The starting design is a 122-residue nanobody that sits against a largely helical face of its target, a phage protein.

Target sequence: MTSAIKISEKDKVFQIATEAGWVERTGMQVTIDEIGFAIYPERTLTQVFLHVNEISSGASLLNYPINLIDFLDVTTRNTAIEFYKDKVIPLIQKKIEANGLDKFRKEVEKAKSYMLEKYGERPKIKDFEEELK

Starting nanobody: QVQLQESGGGSVQPGGSLTLSCAASGYTSSIGVSGWFRQAPGKENEGVAAINNYFGLETYADSVKGRFTISRDNAKDTVYLRMNSLKPEDTAIYYCASKGPTSRRGSSLDYWGQGTQVTVSS

Predicted starting complex, target first:
């Protein structure tokens, strides 16, 4: 059975759960089996990662280290979509499939409850350009 | 239609520093990523550092992390490679290269400079 994959038309601002509370990050929304994921880049001192967070909880799912060749290969949103479909989305699907969709959704609900208790309500997702108004 | 010109190469002792420059001219708005590559005699070309306009970030090869810094001056259309704590293993011809936003994934970089020699020896 093929998972339904939907990719947002625009970059979006997400609220990601951290020890300091909710922080904003900008990236791409990918919806798989009606579950939203944020994919966004972040650099440590010398290494770039693509982080994947589940949107409703804000919880981290996985971190994809980008090597130099892959880093040079992504020049636009369209090539980023191609790269994510090739290298990142299969890893998200593997995480969902490891325990099955029903159990994965239960884990999301647990994470939502935890984050709500710790940090309060997660802010709504909005299109990047809407913040400029 | 982009031309790239490297400068700043030369000879230094181990532990020394050099800064390379890559000046871009022509239709520079077509540059999506820029990078530095190097080739030592008898070795394959290897990536050293890159700046990515889409991600808004930079990254480095493991062999140069903590020693090299890539940066850009958009007003001058120039990319720099600041090289500190140089080692004999850094000896190579250094090339700057760039790739436009319409280039396909997996393709070669679109524009290359002529190269500048860096030699690190005692």
């Amino acid at each position: 059975m093929t998972s339904a994959i939907k990719i947002s038309e625009k970059d979006k601002v997400f609220q990601i759960a951290t020890e300091a509370g909710w922080v904003e990050r900008t990236g791409m929304q990918v919806t798989i089996d009606e579950i939203g994921f944020a994919i966004y880049p972040e650099r440590t001192l010398t290494q770039v990662f693509l982080h994947v967070n589940e949107i409703s909880s804000g919880a981290s799912l996985l971190n994809y280290p980008i090597n130099l060749i892959d880093f040079l290969d992504v020049t636009t949103r369209n090539t980023a979509i191609e790269f994510y479909k090739d290298k990142v989305i299969p890893l998200i699907q593997k995480k969902i499939e490891a325990n099955g969709l029903d159990k994965f959704r239960k884990e999301v609900e647990k994470a939502k409850s935890y984050m709500l208790e710790k940090y309060g309500e997660r802010p709504k997702i909005k299109d990047f350009e809407e913040e400029l108004k | 239609q982009v031309q790239l010109q490297e400068s700043g190469g030369g000879s230094v002792q181990p532990g020394g520093s050099l800064t390379l420059s890559c000046a871009a001219s022509g239709y520079t708005s077509s540059i999506g990523v820029s990078g530095w590559f190097r080739q030592a005699p008898g070795k394959e070309n290897e990536g050293v550092a890159a700046i990515n306009n889409y991600f808004g970030l930079e990254t480095y090869a493991d062999s140069v992390k903590g020693r090299f810094t890539i940066s850009r001056d958009n007003a001058k259309d120039t990319v720099y490679l600041r090289m500190n704590s140089l080692k004999p293993e850094d000896t190579a011809i250094y090339y700057c290269a760039s790739k436009g936003p319409t280039s396909r994934r997996g393709s070669s970089l679109d524009y290359w400079g002529q190269g500048t020699q860096v030699t690190v020896s005692s």

Residues are numbered sequentially along each chain, not by an antibody scheme. In CDR2, the binder's Y54, F55 and L57 cover a mostly hydrophobic surface around target F71 and V74. CDR3 runs past target T75, and its R105 pairs with target D73 and D86.

Every structure and binding outcome here is computed, not measured. Each design mutates the binder and is compared with the template, the best design so far.

What does G100P do in CDR3?

Prediction: The design ranks higher and becomes the template. Like glycine, proline only grazes target T75, but binder T102 gains a hydrogen bond to that residue. Proline restricts the backbone, so it may steady the loop in a useful shape.

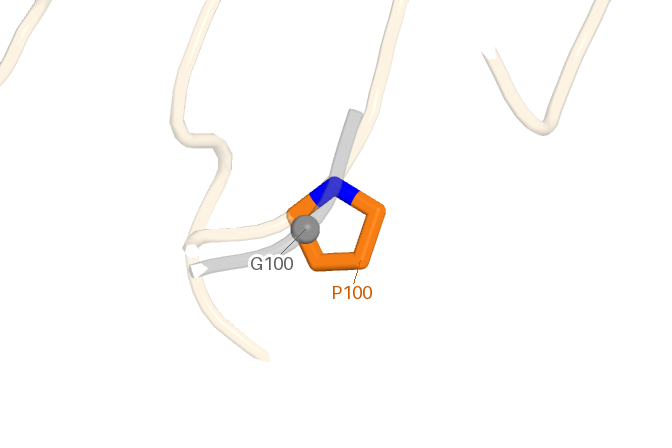
G100P is shown without target residues, none being close enough to draw; close-ups colour the old side chain gray, the new one orange and the target blue. In every panel, a dashed line is a polar contact in that particular model; a bond that most other predictions lack is treated as absent in the text.

How does T102S, further along the loop, compare?

Prediction: The ranking is about level, and the template stays. Serine keeps the backbone hydrogen bonds to target T75 and T76 but loses the side-chain bond to T75, which therefore seems to matter little.

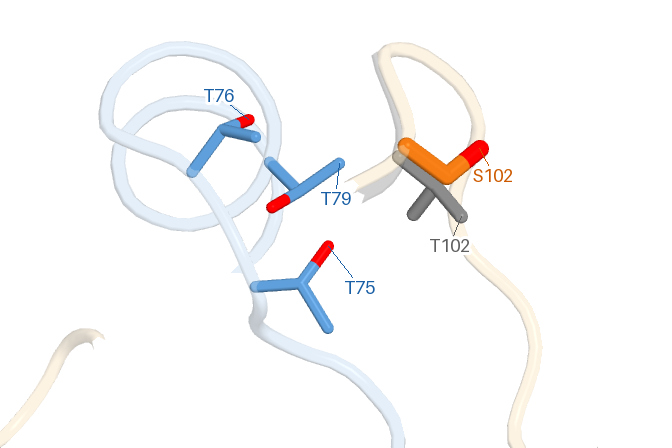
T102S is shown with target T75, T76 and T79.

What follows from L57R in CDR2?

Prediction: It ranks far lower. Leucine packs against target P41, E42, R43, V48 and F71, whereas arginine gives up the first two. A positive charge probably fits poorly between hydrophobic side chains and the target's own R43.

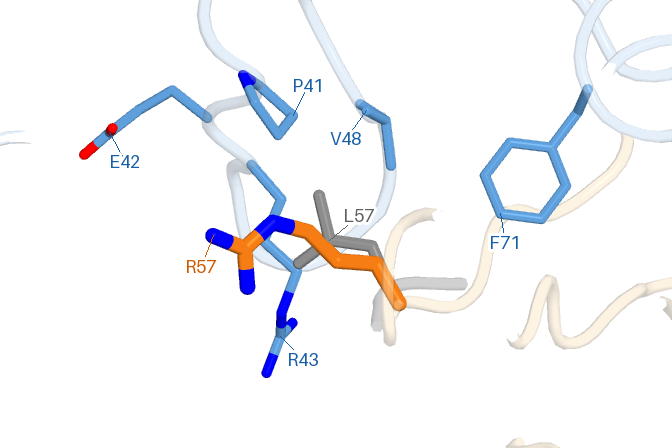
L57R is shown with target P41, E42, R43, V48 and F71.

How does CDR3 respond to T102R+R105K?

Prediction: The pair ranks lower. R102 keeps only the backbone bonds to target T75 and T76. K105 retains the salt bridge to target D86 but loses those to D70 and D73, and binder G106 also lets go of D73. Lysine may bridge several acids less well than arginine's broad tip, though the two mutations cannot be separated here.

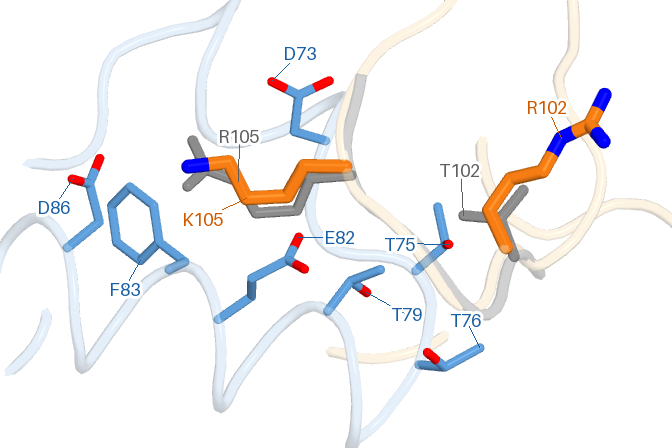
T102R+R105K is shown with target D73, T75, T76, T79, E82, F83 and D86.

What happens with F55W in CDR2?

Prediction: This design ranks higher, so W55 joins P100 in the template. Tryptophan keeps phenylalanine's contacts with target P41, L50, I66, F71 and V74, adds D70 and F83, and hydrogen-bonds to Y84. The larger ring likely fills this hydrophobic pocket better while offering an NH group that phenylalanine lacks.

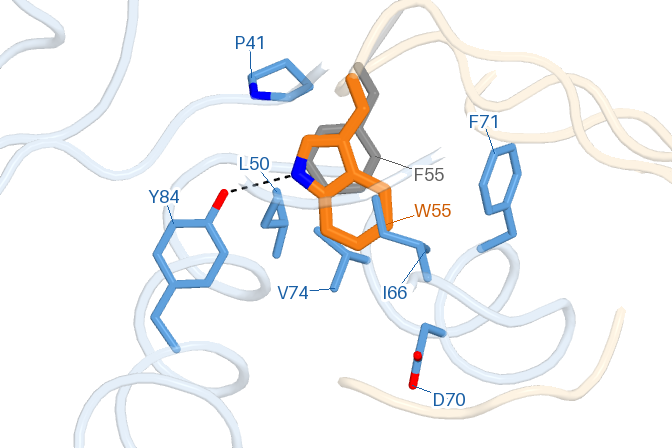
F55W is shown with target P41, L50, I66, D70, F71, V74 and Y84.

Next door, what is the effect of Y54R?

Prediction: The result ranks much lower. Tyrosine lies along target V74, T75, T76, R77 and A80. Arginine forms a salt bridge with target D11, but loses V74 and A80 and brings its charge close to R77. Lost packing and repulsion plausibly outweigh the new pairing.

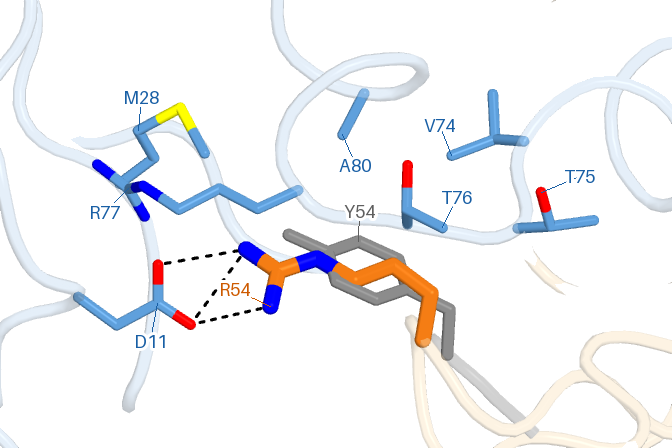
Y54R is shown with target D11, V74, T75, T76, R77 and A80.

Where does V33I, in CDR1, place?

Prediction: It ranks about the same and is not adopted. Valine touches target L72, and the longer isoleucine also reaches T75. Either branched hydrophobic side chain appears adequate.

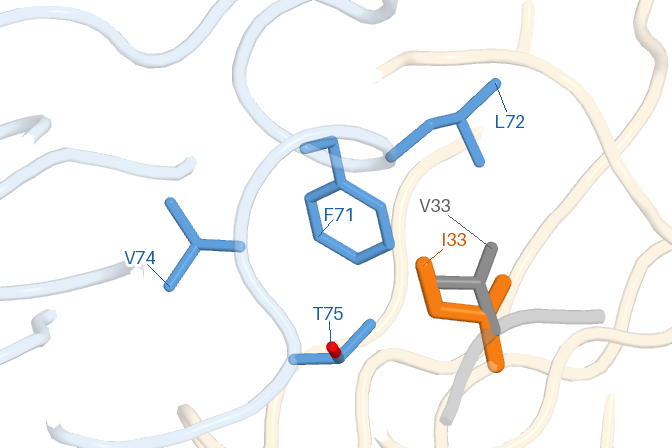
V33I is shown with target F71, L72, V74 and T75.

What comes of N52T+P100L, spanning CDR2 and CDR3?

Prediction: Together they rank far lower. Asparagine hydrogen-bonds to the target backbone at F71 and V74, while threonine keeps only the V74 bond. Leucine, like proline, just brushes target T75. The lost bond, a looser CDR3 or both could be responsible.

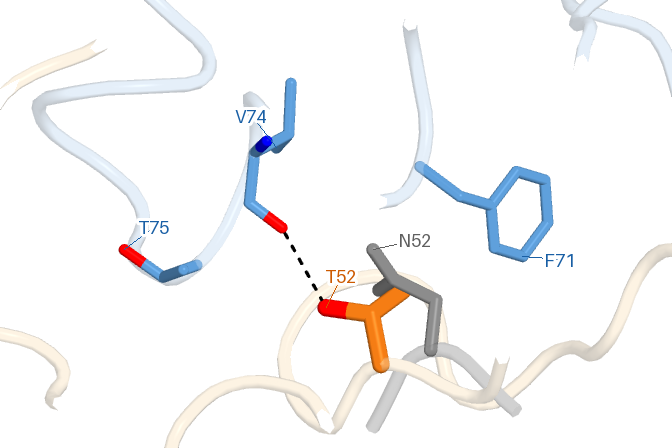
N52T is shown with target F71, V74 and T75.

How does R105M fare?

Prediction: The design ranks far below the template. Methionine still lies against target T79, E82 and F83, but has no charge to sustain the salt bridges to D73 and D86. Packing alone seems insufficient on this acidic patch.

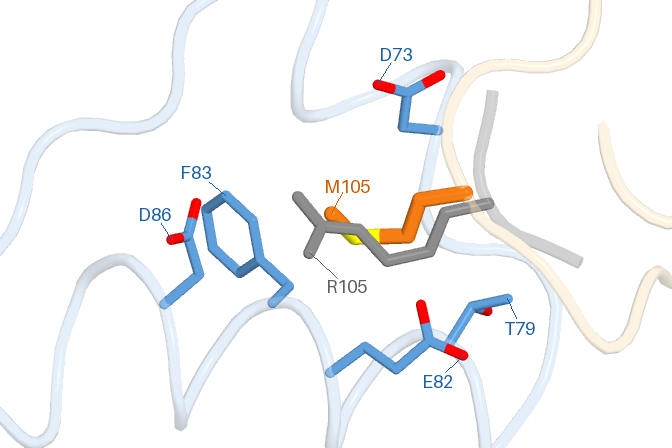
R105M is shown with target D73, T79, E82, F83 and D86.

And L109I, late in CDR3?

Prediction: It ranks much lower. Both side chains touch target L72, so the local contacts do not explain the drop. Elsewhere, binder Y54 and T102 lose contacts with target T75, and G56 with R43. Isoleucine's branching near the backbone may shift the loops.

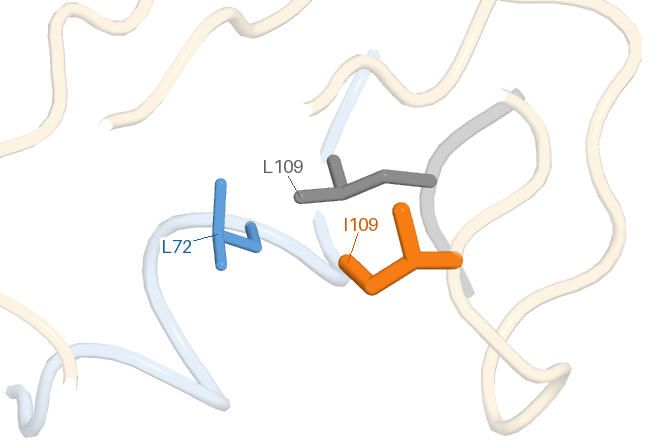
L109I is shown with target L72.

What does I51P do at the start of CDR2?

Prediction: This design ranks far lower. Neither residue makes more than glancing contact with target F71, but binder Y54 comes away from target V74 and T75. Proline lacks a backbone NH and may distort the strand supporting the loop.

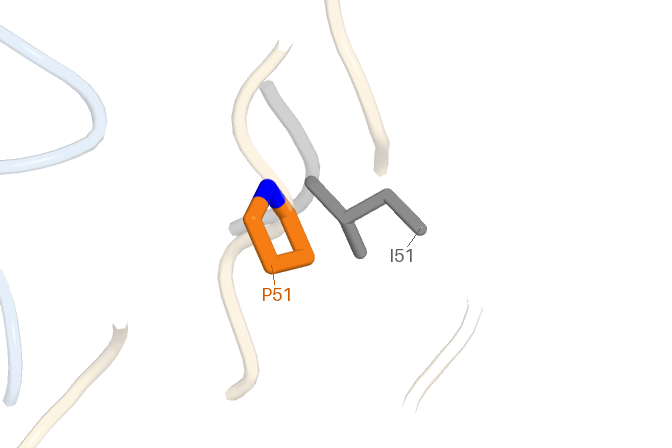
I51P is shown with no target residue near enough to draw.

How does Y54D+R105S compare?

Prediction: It ranks far lower, and the modelled placement is too uncertain to read contacts from. The pair removes both the ring lying along target V74 to A80 and the charge pairing with target D73 and D86. Either loss could contribute.

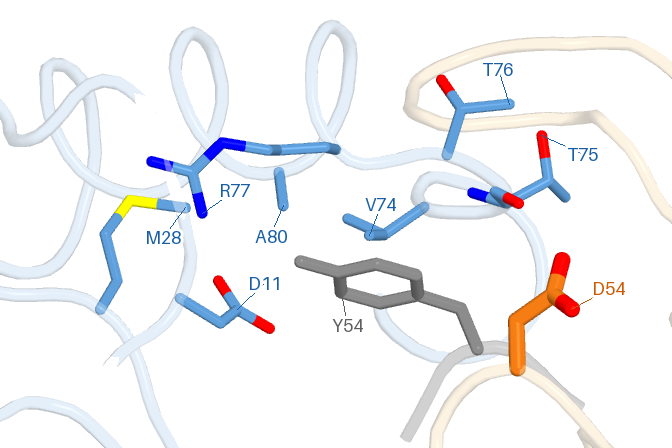
Y54D is laid onto the template's pose, with target D11, V74, T75, T76, R77 and A80.

What is the outcome of V33I+S103D?

Prediction: The pair ranks higher, and both mutations enter the template. I33 again adds target T75 to its L72 contact. S103 only skims target T79 and E82, whereas D103 hydrogen-bonds to T76 and N78 at the start of a helix, where negative charge is often welcome. Binder R105 also gains a salt bridge to target E82. Since V33I alone makes little difference on the same template, S103D probably drives the gain, perhaps with help from I33.

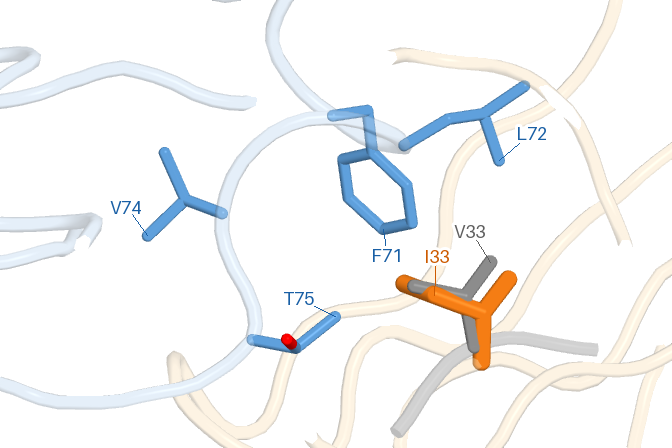
V33I is shown with target F71, L72, V74 and T75.

What about P101K in CDR3?

Prediction: The ranking hardly moves, so P101 stays. Both residues sit at the fringe of target T75 and T76, which may explain why such different side chains are tolerated.

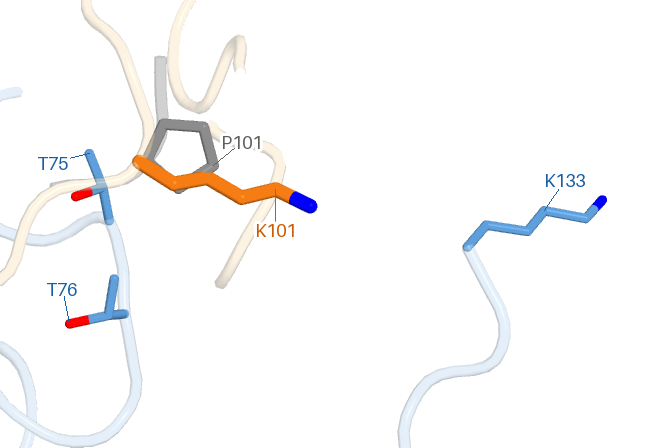
P101K is shown with target T75, T76 and K133.

How does L57R do on this template?

Prediction: It ranks lower. Arginine keeps leucine's contacts with target P41, R43, V48 and F71, and adds a salt bridge to E42 and a hydrogen bond to the P41 backbone. However, binder G56 loses its bond to target R43. Even with polar partners, arginine seems less suited than leucine to this partly hydrophobic spot.

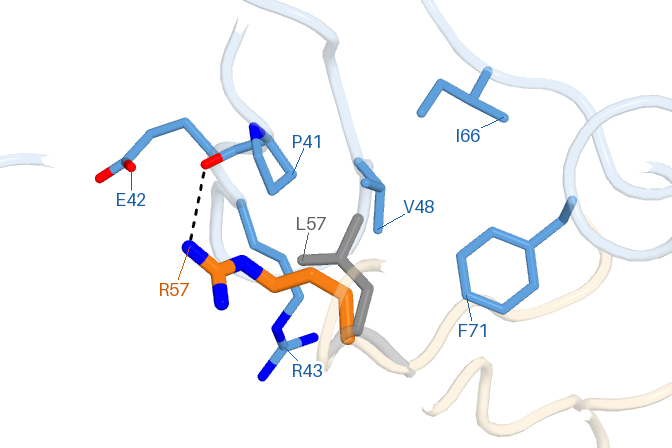
L57R is shown with target P41, E42, R43, V48, I66 and F71.

What results from N52F?

Prediction: The design ranks much lower. Phenylalanine packs against target L68 and F71 but cannot make asparagine's hydrogen bonds to the F71 and V74 backbone. Binder Y54 and W55 also lose contact with target V74 and F83, respectively. The ring probably leaves backbone groups unsatisfied and nudges CDR2 aside.

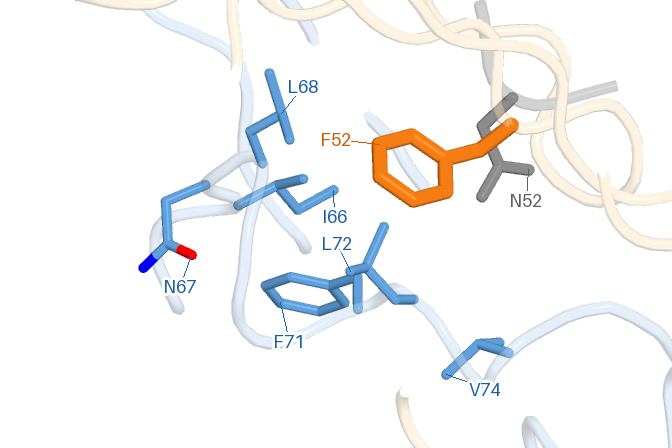
N52F is shown with target L68, F71, L72 and V74.

Where does T59I, in CDR2, land?

Prediction: It ranks roughly level and is not carried forward. Threonine touches only target F71, while isoleucine adds V48, N67 and L68. The broader contact brings no clear predicted benefit.

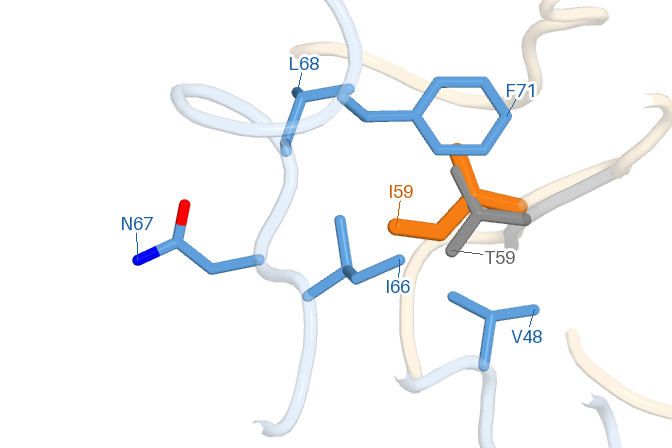
T59I is shown with target V48, N67, L68 and F71.

What does W55L change?

Prediction: It ranks lower. Leucine touches only target P41 and F71, giving up tryptophan's packing on L50, I66, V74 and F83 and its bond to Y84. It is probably too small to fill the pocket.

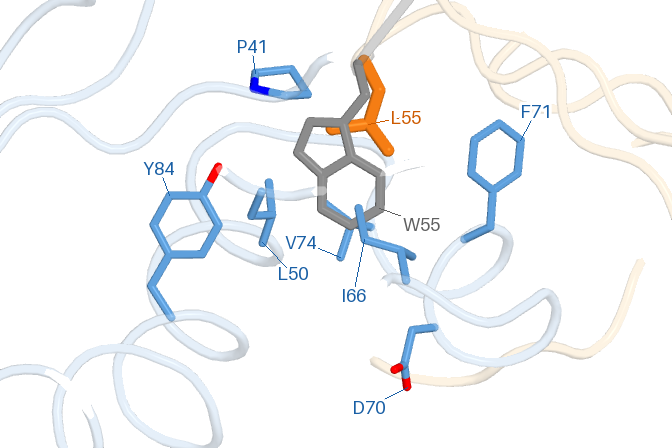
W55L is shown with target P41, L50, I66, F71, V74 and Y84.

The best design overall carries V33I+F55W+G100P+S103D. It ranks far higher than the start, and its interface is predicted with confidence.

Final nanobody: QVQLQESGGGSVQPGGSLTLSCAASGYTSSIGISGWFRQAPGKENEGVAAINNYWGLETYADSVKGRFTISRDNAKDTVYLRMNSLKPEDTAIYYCASKPPTDRRGSSLDYWGQGTQVTVSS

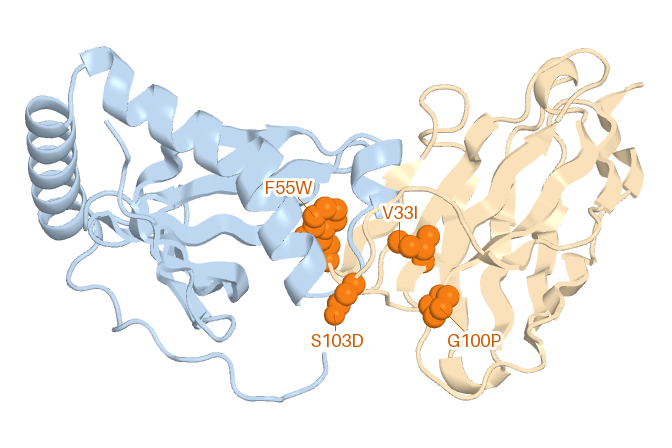
The final complex shows the target in pale blue, the binder in pale orange and the side chains that differ from the start as orange spheres.

So what does this target want? In CDR2, the predictions favor asparagine at 52 to bond with the target backbone, tyrosine at 54, tryptophan at 55 to fill the pocket by target L50, I66 and Y84, and leucine at 57 against target V48 and F71. In CDR3, they favor proline at 100, aspartate at 103 beside target T76 and N78, and arginine at 105 for the acidic patch of target D73, E82 and D86. Binder positions 33, 59, 101 and 102 tolerate the single substitutions tried.

The predictions argue against arginine at binder positions 54 and 57, a bulky ring at 52, a smaller side chain at 55 and loss of charge at 105. They also favor keeping the binder's I51 and L109, which touch little of the target but may hold the loops in place.